The target is dynein axonemal light chain 1.

Target sequence: MALKEALSRWEKKTGEKASEAKEIKLYGQIPPIEKLDPSLSTLTNCEKLSLSTNCIEKMTNFNGLKNLKILSLGRNNIKSFSGLEPIGDTLVELWISYNLIEKLSGVNYLRNLKVLYMSNNLVKDWGKECFSWRLDGESL

Starting binder: MEIEAIELGDVPLLTFKRNGEVGPVIIQGKAKSLEDEIRALEALLEKLKSSPNPNPEVIAIVEETIEKLKADLSGKGDPI

Modelled complex:
């Protein structure tokens, strides 16, 4: 299912406009959300977004989420942190368990992040990944 | 720079940044179920509280994580 359709269904269920909502719950959609289409960029007031338990692979179209603080993406098919850069100044919590992430590259762009929950991903060398992330101002 | 990392093998691993440079508390690990993950985090919380130099910010984050996971498990909270 496209995100645009999931948002339309959400608006009918809640009676709220997605563009005005502070919290949007789109977890466990049937059929599952597969693509984060450009309708994501319209959620300019959203502070908390749940997209957990879907089939999302690519993180894209976050450029309009200027107030997003809490993002839940658990149980998807996400392979990297690529695409979250536009929310790096506001995101405080990222919940991204049960995905396919192998490396921490991209996490350093999340400058306001306080909590990263990423259990059951595919990171193998945490010593190397933590060292690479902490190299702001140092070169290898 | 002080870097504090807690590695628990196949249980959740917490990675902490040094004081003075703010960064995330990273919670990761490999658990077979949500119940096992909660149990591992509860064991971690006990170790953090009994440390000679407990960190209240980290303890609070782990406590909140456990509560969110329990709400998820019971169906009374959003899945995360």
């Amino acid at each position: 299912m496209a995100l645009k359709e999931a948002l339309s269904r959400w608006e009918k269920k809640t009676g709220e406009k997605a563009s005005e909502a502070k919290e949007i719950k789109l977890y466990g959609q049937i059929p599952p959300i597969e693509k984060l289409d450009p309708s994501l960029s319209t959620l300019t007031n959203c502070e908390k977004l749940s997209l957990s338990t879907n089939c999302i692979e690519k993180m894209t179209n976050f450029n309009g989420l200027k107030n997003l603080k809490i993002l839940s993406l658990g149980r998807n098919n996400i392979k990297s942190f690529s695409g979250l850069e536009p929310i790096g100044d506001t995101l405080v919590e990222l919940w991204i368990s049960y995905n396919l992430i192998e490396k921490l590259s991209g996490v350093n762009y999340l400058r306001n992040l306080k909590v990263l929950y990423m259990s059951n991903n595919l990171v193998k060398d945490w010593g190397k990944e933590c060292f690479s992330w902490r190299l702001d101002g140092e070169s290898l | 720079m002080e870097i504090e990392a807690i590695e628990l093998g196949d249980v959740p691993l917490l990675t902490f940044k040094r004081n003075g440079e703010v960064g995330p508390v990273i919670i990761q690990g490999k658990a077979k179920s949500l119940e096992d993950e909660i149990r591992a985090l509860e064991a971690l919380l006990e170790k953090l509280k009994s440390s000679p130099n407990p960190n209240p910010e980290v303890i609070a984050i782990v406590e909140e994580t456990i509560e969110k996971l329990k709400a998820d498990l019971s169906g009374k909270g959003d899945p995360i």

All structures and outcomes here are computed predictions, and none has been tested in the laboratory.

What happens when the binder's Ile61 goes to Thr and Leu69 to Asn, two helix positions that rest against the target's Val115 and Tyr117, respectively? The design is predicted to bind more weakly, so the start remains the parent sequence. Thr61 still meets Val115, Asn69 hydrogen-bonds to Tyr117, and the binder shifts. Polar side chains probably cover this greasy patch less well.

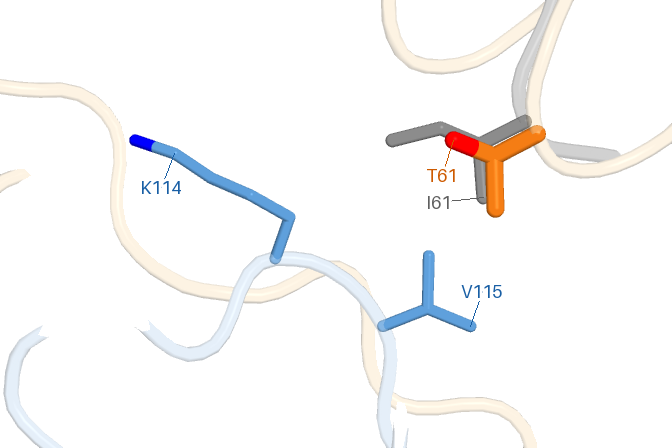
Ile61 to Thr beside the target's Lys114 and Val115, with the old side chain gray, the new one orange and target residues blue. These views use one predicted model apiece and draw its polar contacts as dashes; a bond that most other predictions lack is treated as absent in the text.

How does the binder fare with Leu13 to Pro, Lys30 to Arg and Leu34 to Met, where only the loop residue Lys30 even grazes the target, at Asn120 and Asn121? The prediction is essentially level, and the parent sequence stays. Arg30 hydrogen-bonds to the backbone of the target's Asn121, but the binder moves and its Asp78 loses a salt bridge, so gains and losses may cancel.

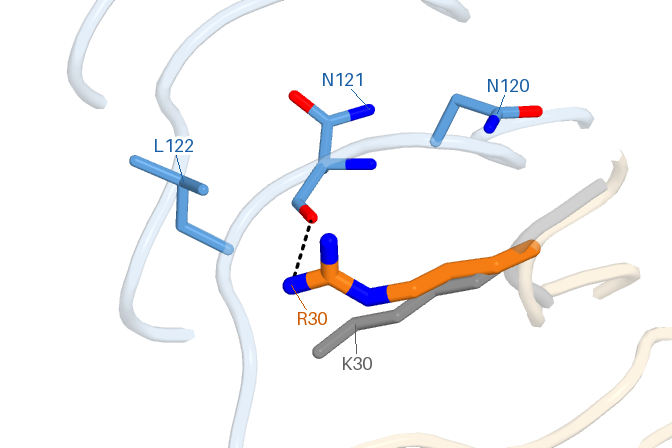
Lys30 to Arg near the target's Asn120, Asn121 and Leu122.

What about Leu34 to Met with Asp78 to Ser and Pro79 to Glu? In the binder's tail, Asp78 pairs with the target's Lys25, close to Glu23, and both it and Pro79 touch Tyr27. Predicted affinity hardly changes, and nothing is kept. Ser78 turns to the target's Thr53 and Glu79 hydrogen-bonds to Tyr27, suggesting that the tail has several comparable ways to settle.

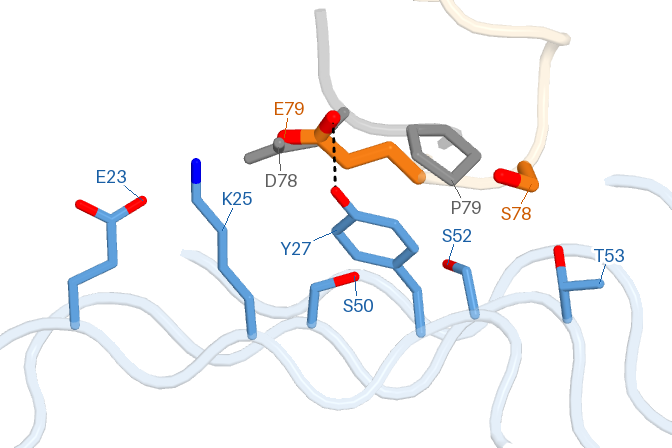
Asp78 to Ser and Pro79 to Glu among the target's Lys25, Tyr27, Ser50 and Thr53.

What follows from Gly23 to Met, Pro24 to Leu and Asp78 to Glu? Gly23 has no steady contact, Pro24 lies against the target's Leu113, Lys114 and Trp133, and Asp78 pairs with Lys25. This design comes out ahead in the prediction and becomes the parent sequence. The binder shifts, Met23 skims the surface, and Leu24 reaches the target's Val115, in a strand that pairs with the target's own. Glu78 pairs with the target's Lys48, away from Glu23. Better hydrophobic filling and less repulsion are both plausible, but neither is isolated.

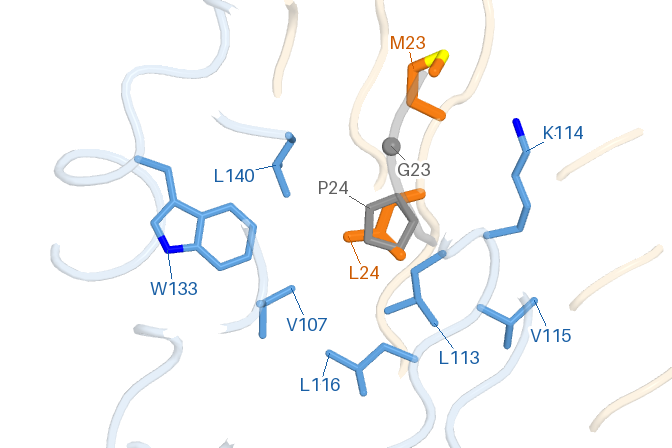
Gly23 to Met and Pro24 to Leu by the target's Leu113, Lys114, Val115 and Trp133.

How do Lys30 to Asn and Ala31 to Pro affect the loop where Lys30 brushes the target and the Ala31 backbone hydrogen-bonds to its Asn120? The pair is expected to enhance affinity and joins the parent sequence. Both new residues touch the target only lightly, so the contacts do not explain the gain. Proline may stiffen the loop.

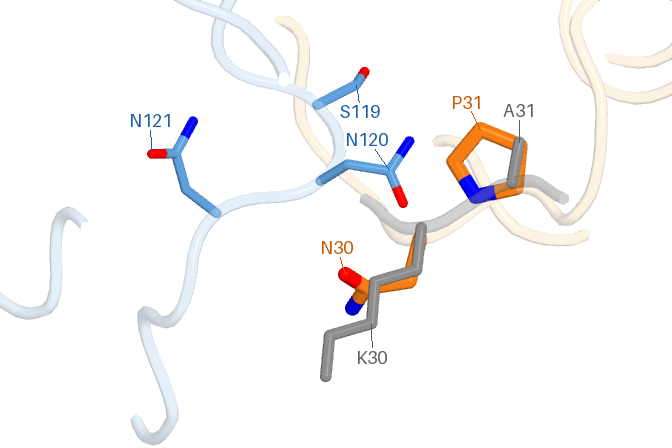
Lys30 to Asn and Ala31 to Pro beside the target's Ser119, Asn120 and Asn121.

What is the effect of Glu2 to Ser, away from the interface, with Gln28 to Gly, where the glutamine lies on the target's Met118 and Trp126 and hydrogen-bonds to the latter? The design is about even by the score and is not adopted. Gly28 gives up most of that contact, but the binder's Pro12 now meets Trp126 and may compensate.

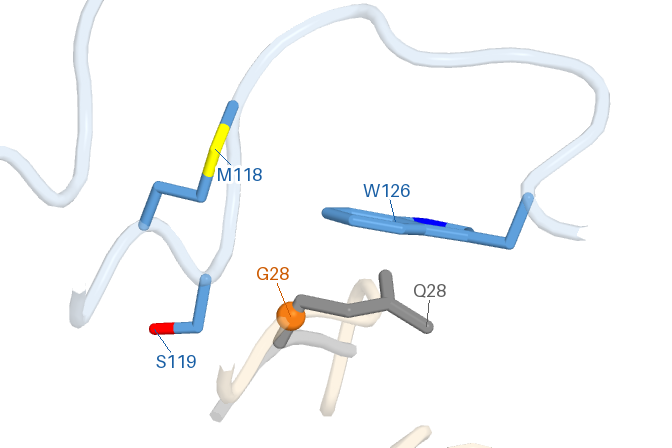
Gln28 to Gly near the target's Met118, Ser119 and Trp126.

Where do Leu24 to Phe, Glu37 to Gln and Glu57 to Pro lead? Leu24 sits among the target's Leu113, Lys114, Val115 and Trp133, Glu37 hydrogen-bonds to Tyr117 and Ser119, and Glu57 forms a salt bridge with Lys114. The design is inferior by the score and is dropped. Phe24 loses Leu113 and Val115, Gln37 loses Ser119, and Pro57, which may also strain its helix, loses the salt bridge. Any of these could be responsible.

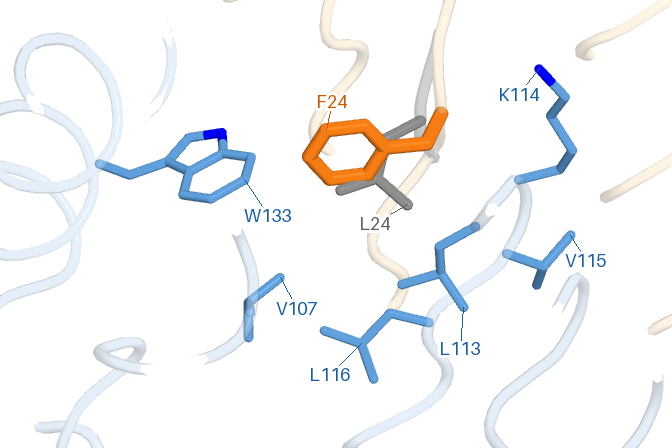
Leu24 to Phe among the target's Leu113, Lys114, Val115 and Trp133.

How about Ile61 to Glu and Ile80 to Val, where Ile61 touches the target's Val115 and the terminal Ile80 covers Trp95 and Tyr117? Predicted binding is much the same, and the parent sequence stands. Val80 still reaches both rings. Glu61 keeps Val115 and adds Val92 and Lys114, perhaps offsetting its closeness to the target's negative Glu93.

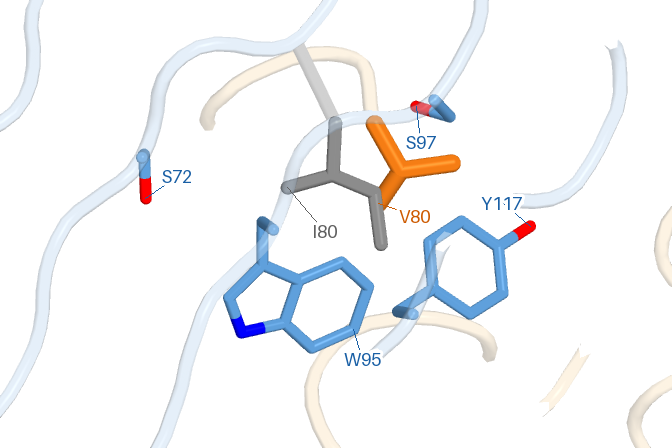
Ile80 to Val by the target's Trp95, Ser97 and Tyr117.

What comes of Gln28 to Ile, Glu64 to Arg and Glu78 to Asp? Gln28 contacts the target's Met118 and Trp126, Glu64 sits near the like-charged Glu93, and Glu78 touches Tyr27 and Ser50. The prediction is roughly a tie, so none is retained. Arg64 turns repulsion into a salt bridge, but Ile28 leaves Trp126, and Asp78 returns to Lys25 and the neighboring Glu23. These effects may balance.

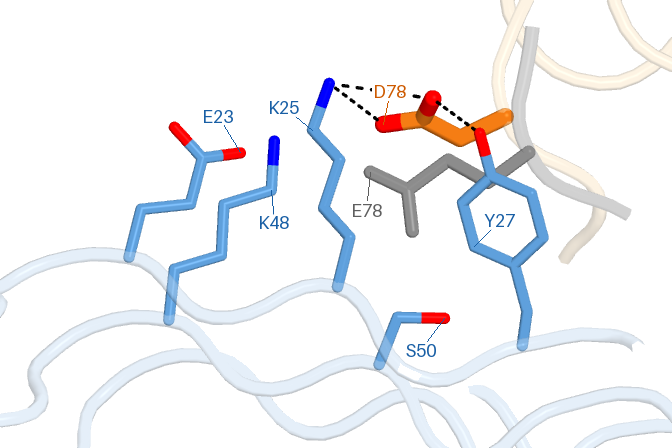
Glu78 to Asp near the target's Glu23, Lys25, Tyr27 and Ser50.

What happens with Leu24 to Trp, Gly29 to Thr and Ile80 to Phe? Leu24 occupies the patch around the target's Val115, Gly29 pairs its backbone with Asn120, and Ile80 covers Trp95 and Tyr117. The design falls far behind in the prediction and is discarded. Trp24 loses Lys114 and Val115, and Phe80 loses Tyr117. The bulkier side chains probably fit poorly, despite new hydrogen bonds from Trp24 and Thr29.

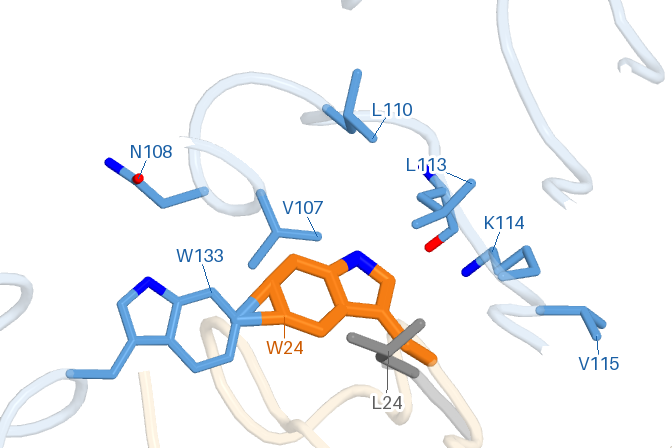
Leu24 to Trp by the target's Leu113, Val115 and Trp133.

How do Phe16 to Tyr and Pro79 to Thr compare, given that Phe16 lies against the target's Cys130 and Trp133, and Pro79 against Tyr27? They are expected to reduce affinity and are not kept. Tyr16 holds only Trp133, while Thr79 moves to the target's Ser72 and Trp95. Losing the proline may loosen the tail, though the added hydroxyl at 16 could also matter.

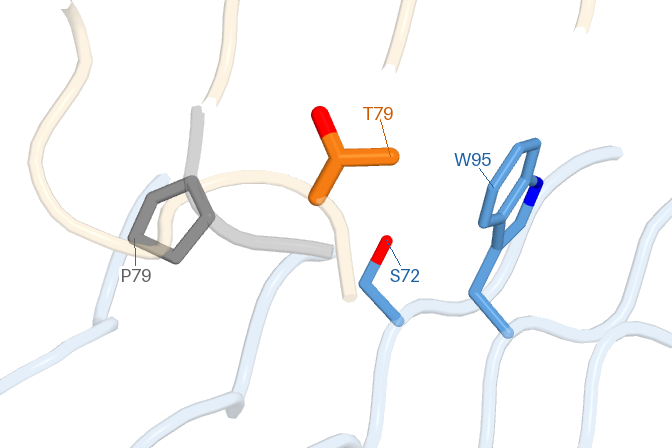
Pro79 to Thr near the target's Ser72 and Trp95, with the old binder laid onto the new pose.

What if Leu24 goes to Lys and Gln28 to Lys, at the strand positions facing the target's Val115 patch and its Met118 and Trp126? The design is predicted to bind much more weakly, leaving the parent sequence in place. Lys24 retains only Trp133, and Lys28 only Trp126. Charges probably suit these hydrophobic surfaces badly, and Lys24 also sits near the target's positive Lys114.

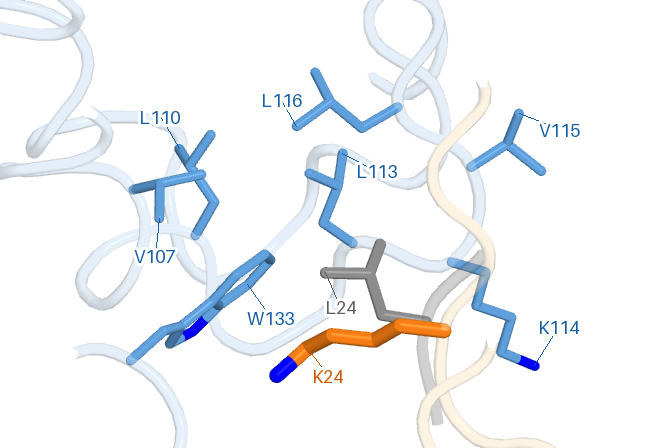
Leu24 to Lys among the target's Leu113, Lys114, Val115 and Trp133.

What results from Leu24 to Val, Asn30 to Asp and Glu78 to Asp? Leu24 reaches the target's Val115, Asn30 skims Asn120 and Asn121, and Glu78 meets Tyr27 and Ser50. This design comes out behind in the prediction and is set aside. Val24 keeps the leucine's other partners but misses Val115, Asp30 still only skims, and Asp78 again approaches the target's Glu23. Asp78 appeared earlier in a level design, which hints that valine's short reach matters here.

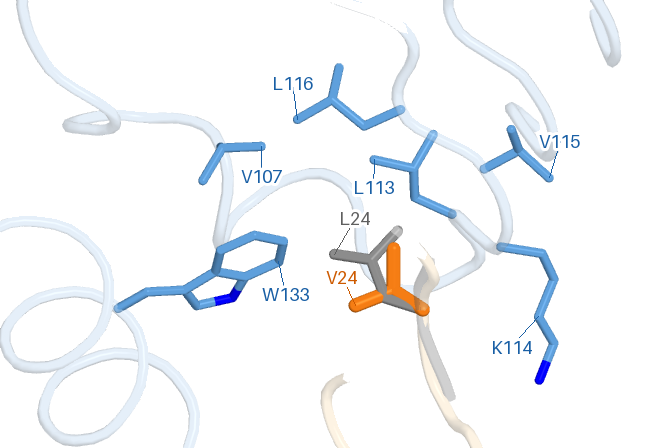
Leu24 to Val by the target's Leu113, Val115 and Trp133.

What does Pro12 to Lys do alone, at a strand position with no steady target contact? It is superior by the score and enters the parent sequence. Lys12 has no steady contact either, but the binder's Val22 gains a backbone hydrogen bond to the target's Lys114, and Leu69 settles on Tyr117. The benefit seems indirect, perhaps because removing a proline lets the binder's sheet form more regularly.

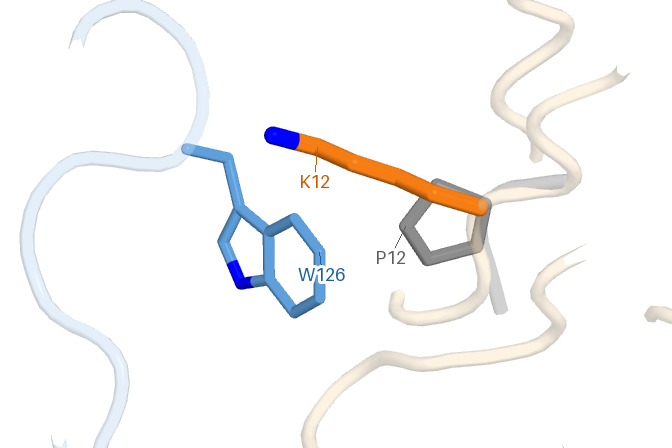
Pro12 to Lys, shown with the target's Trp126.

How does the binder respond to Leu14 to Ile, Pro31 to Val and Asp72 to Gly? Leu14 rests on the target's Trp126, the Pro31 backbone now bonds to Asn120, and Asp72 grazes Arg75. Predicted affinity is about unchanged, and the mutations are left out. Ile14 adds the target's Cys130, Val31 keeps the backbone bond, and Gly72 loses only a marginal contact, so the main interactions appear preserved.

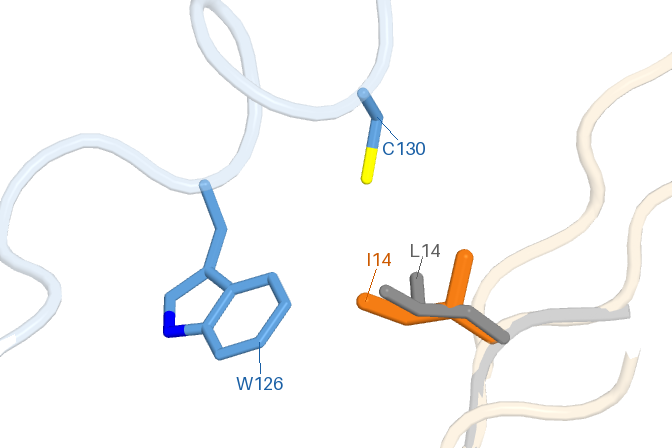
Leu14 to Ile beside the target's Trp126 and Cys130.

What is the outcome of Glu21 to Gln, Leu24 to Gln and Glu78 to Ala? Glu21 brushes the target's Lys114, Leu24 fills the Val115 patch, and Glu78 hydrogen-bonds to Ser50. The design is expected to reduce affinity and is not taken up. Gln21 loses contact and Ala78 keeps only the target's Tyr27. Gln24 bonds to the Leu113 backbone but, like every other replacement for this leucine, misses Val115, a likely part of the cost.

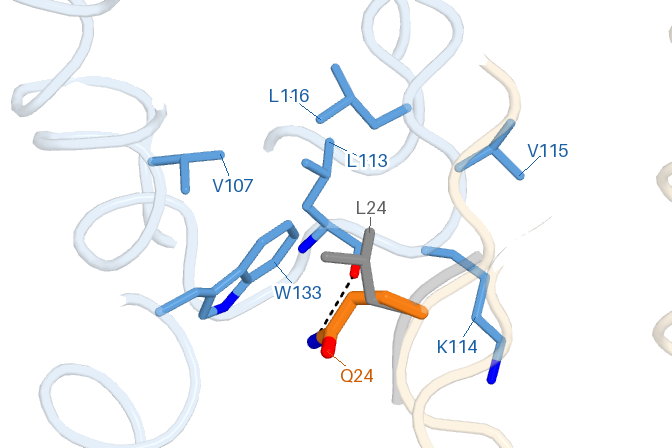
Leu24 to Gln among the target's Leu113, Lys114, Val115 and Trp133.

The best design carries Pro12 to Lys, Gly23 to Met, Pro24 to Leu, Lys30 to Asn, Ala31 to Pro and Asp78 to Glu. It is far superior to the start by the score, and its interface is predicted with confidence.

Final binder: MEIEAIELGDVKLLTFKRNGEVMLVIIQGNPKSLEDEIRALEALLEKLKSSPNPNPEVIAIVEETIEKLKADLSGKGEPI

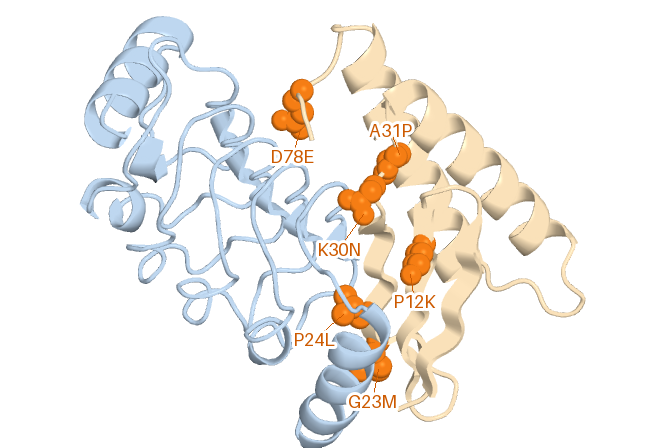
The final complex, with the target pale blue, the binder pale orange and side chains that differ from the start as orange spheres.

The predictions favor a binder whose Val25, Ile27 and Gly29 pair their backbones with the target's strand edge from Lys114 to Asn120. Alongside, leucine is preferred at binder position 24, where it reaches the target's Val115. Designs with shorter, aromatic, polar or charged replacements all fall behind, although each carries other mutations. The binder's Leu14, Phe16 and Ile26 supply hydrophobic cover for the target's Trp126, Trp133 and Leu116.

Around the target's Trp95 and Tyr117, the favored design has Thr65, aliphatic side chains at 69 and 80, and Glu37 as a hydrogen-bond partner for Tyr117 and Ser119. Its Glu57 pairs with the target's Lys114, and its Glu78 and Pro79 rest on Tyr27. Lysine is favored over proline at binder position 12, and Asn30 with Pro31 suits the loop. The predictions argue against combining bulkier side chains at 24, 29 and 80, placing lysines at both 24 and 28, and trading hydrophobic contact for an extra hydrogen bond.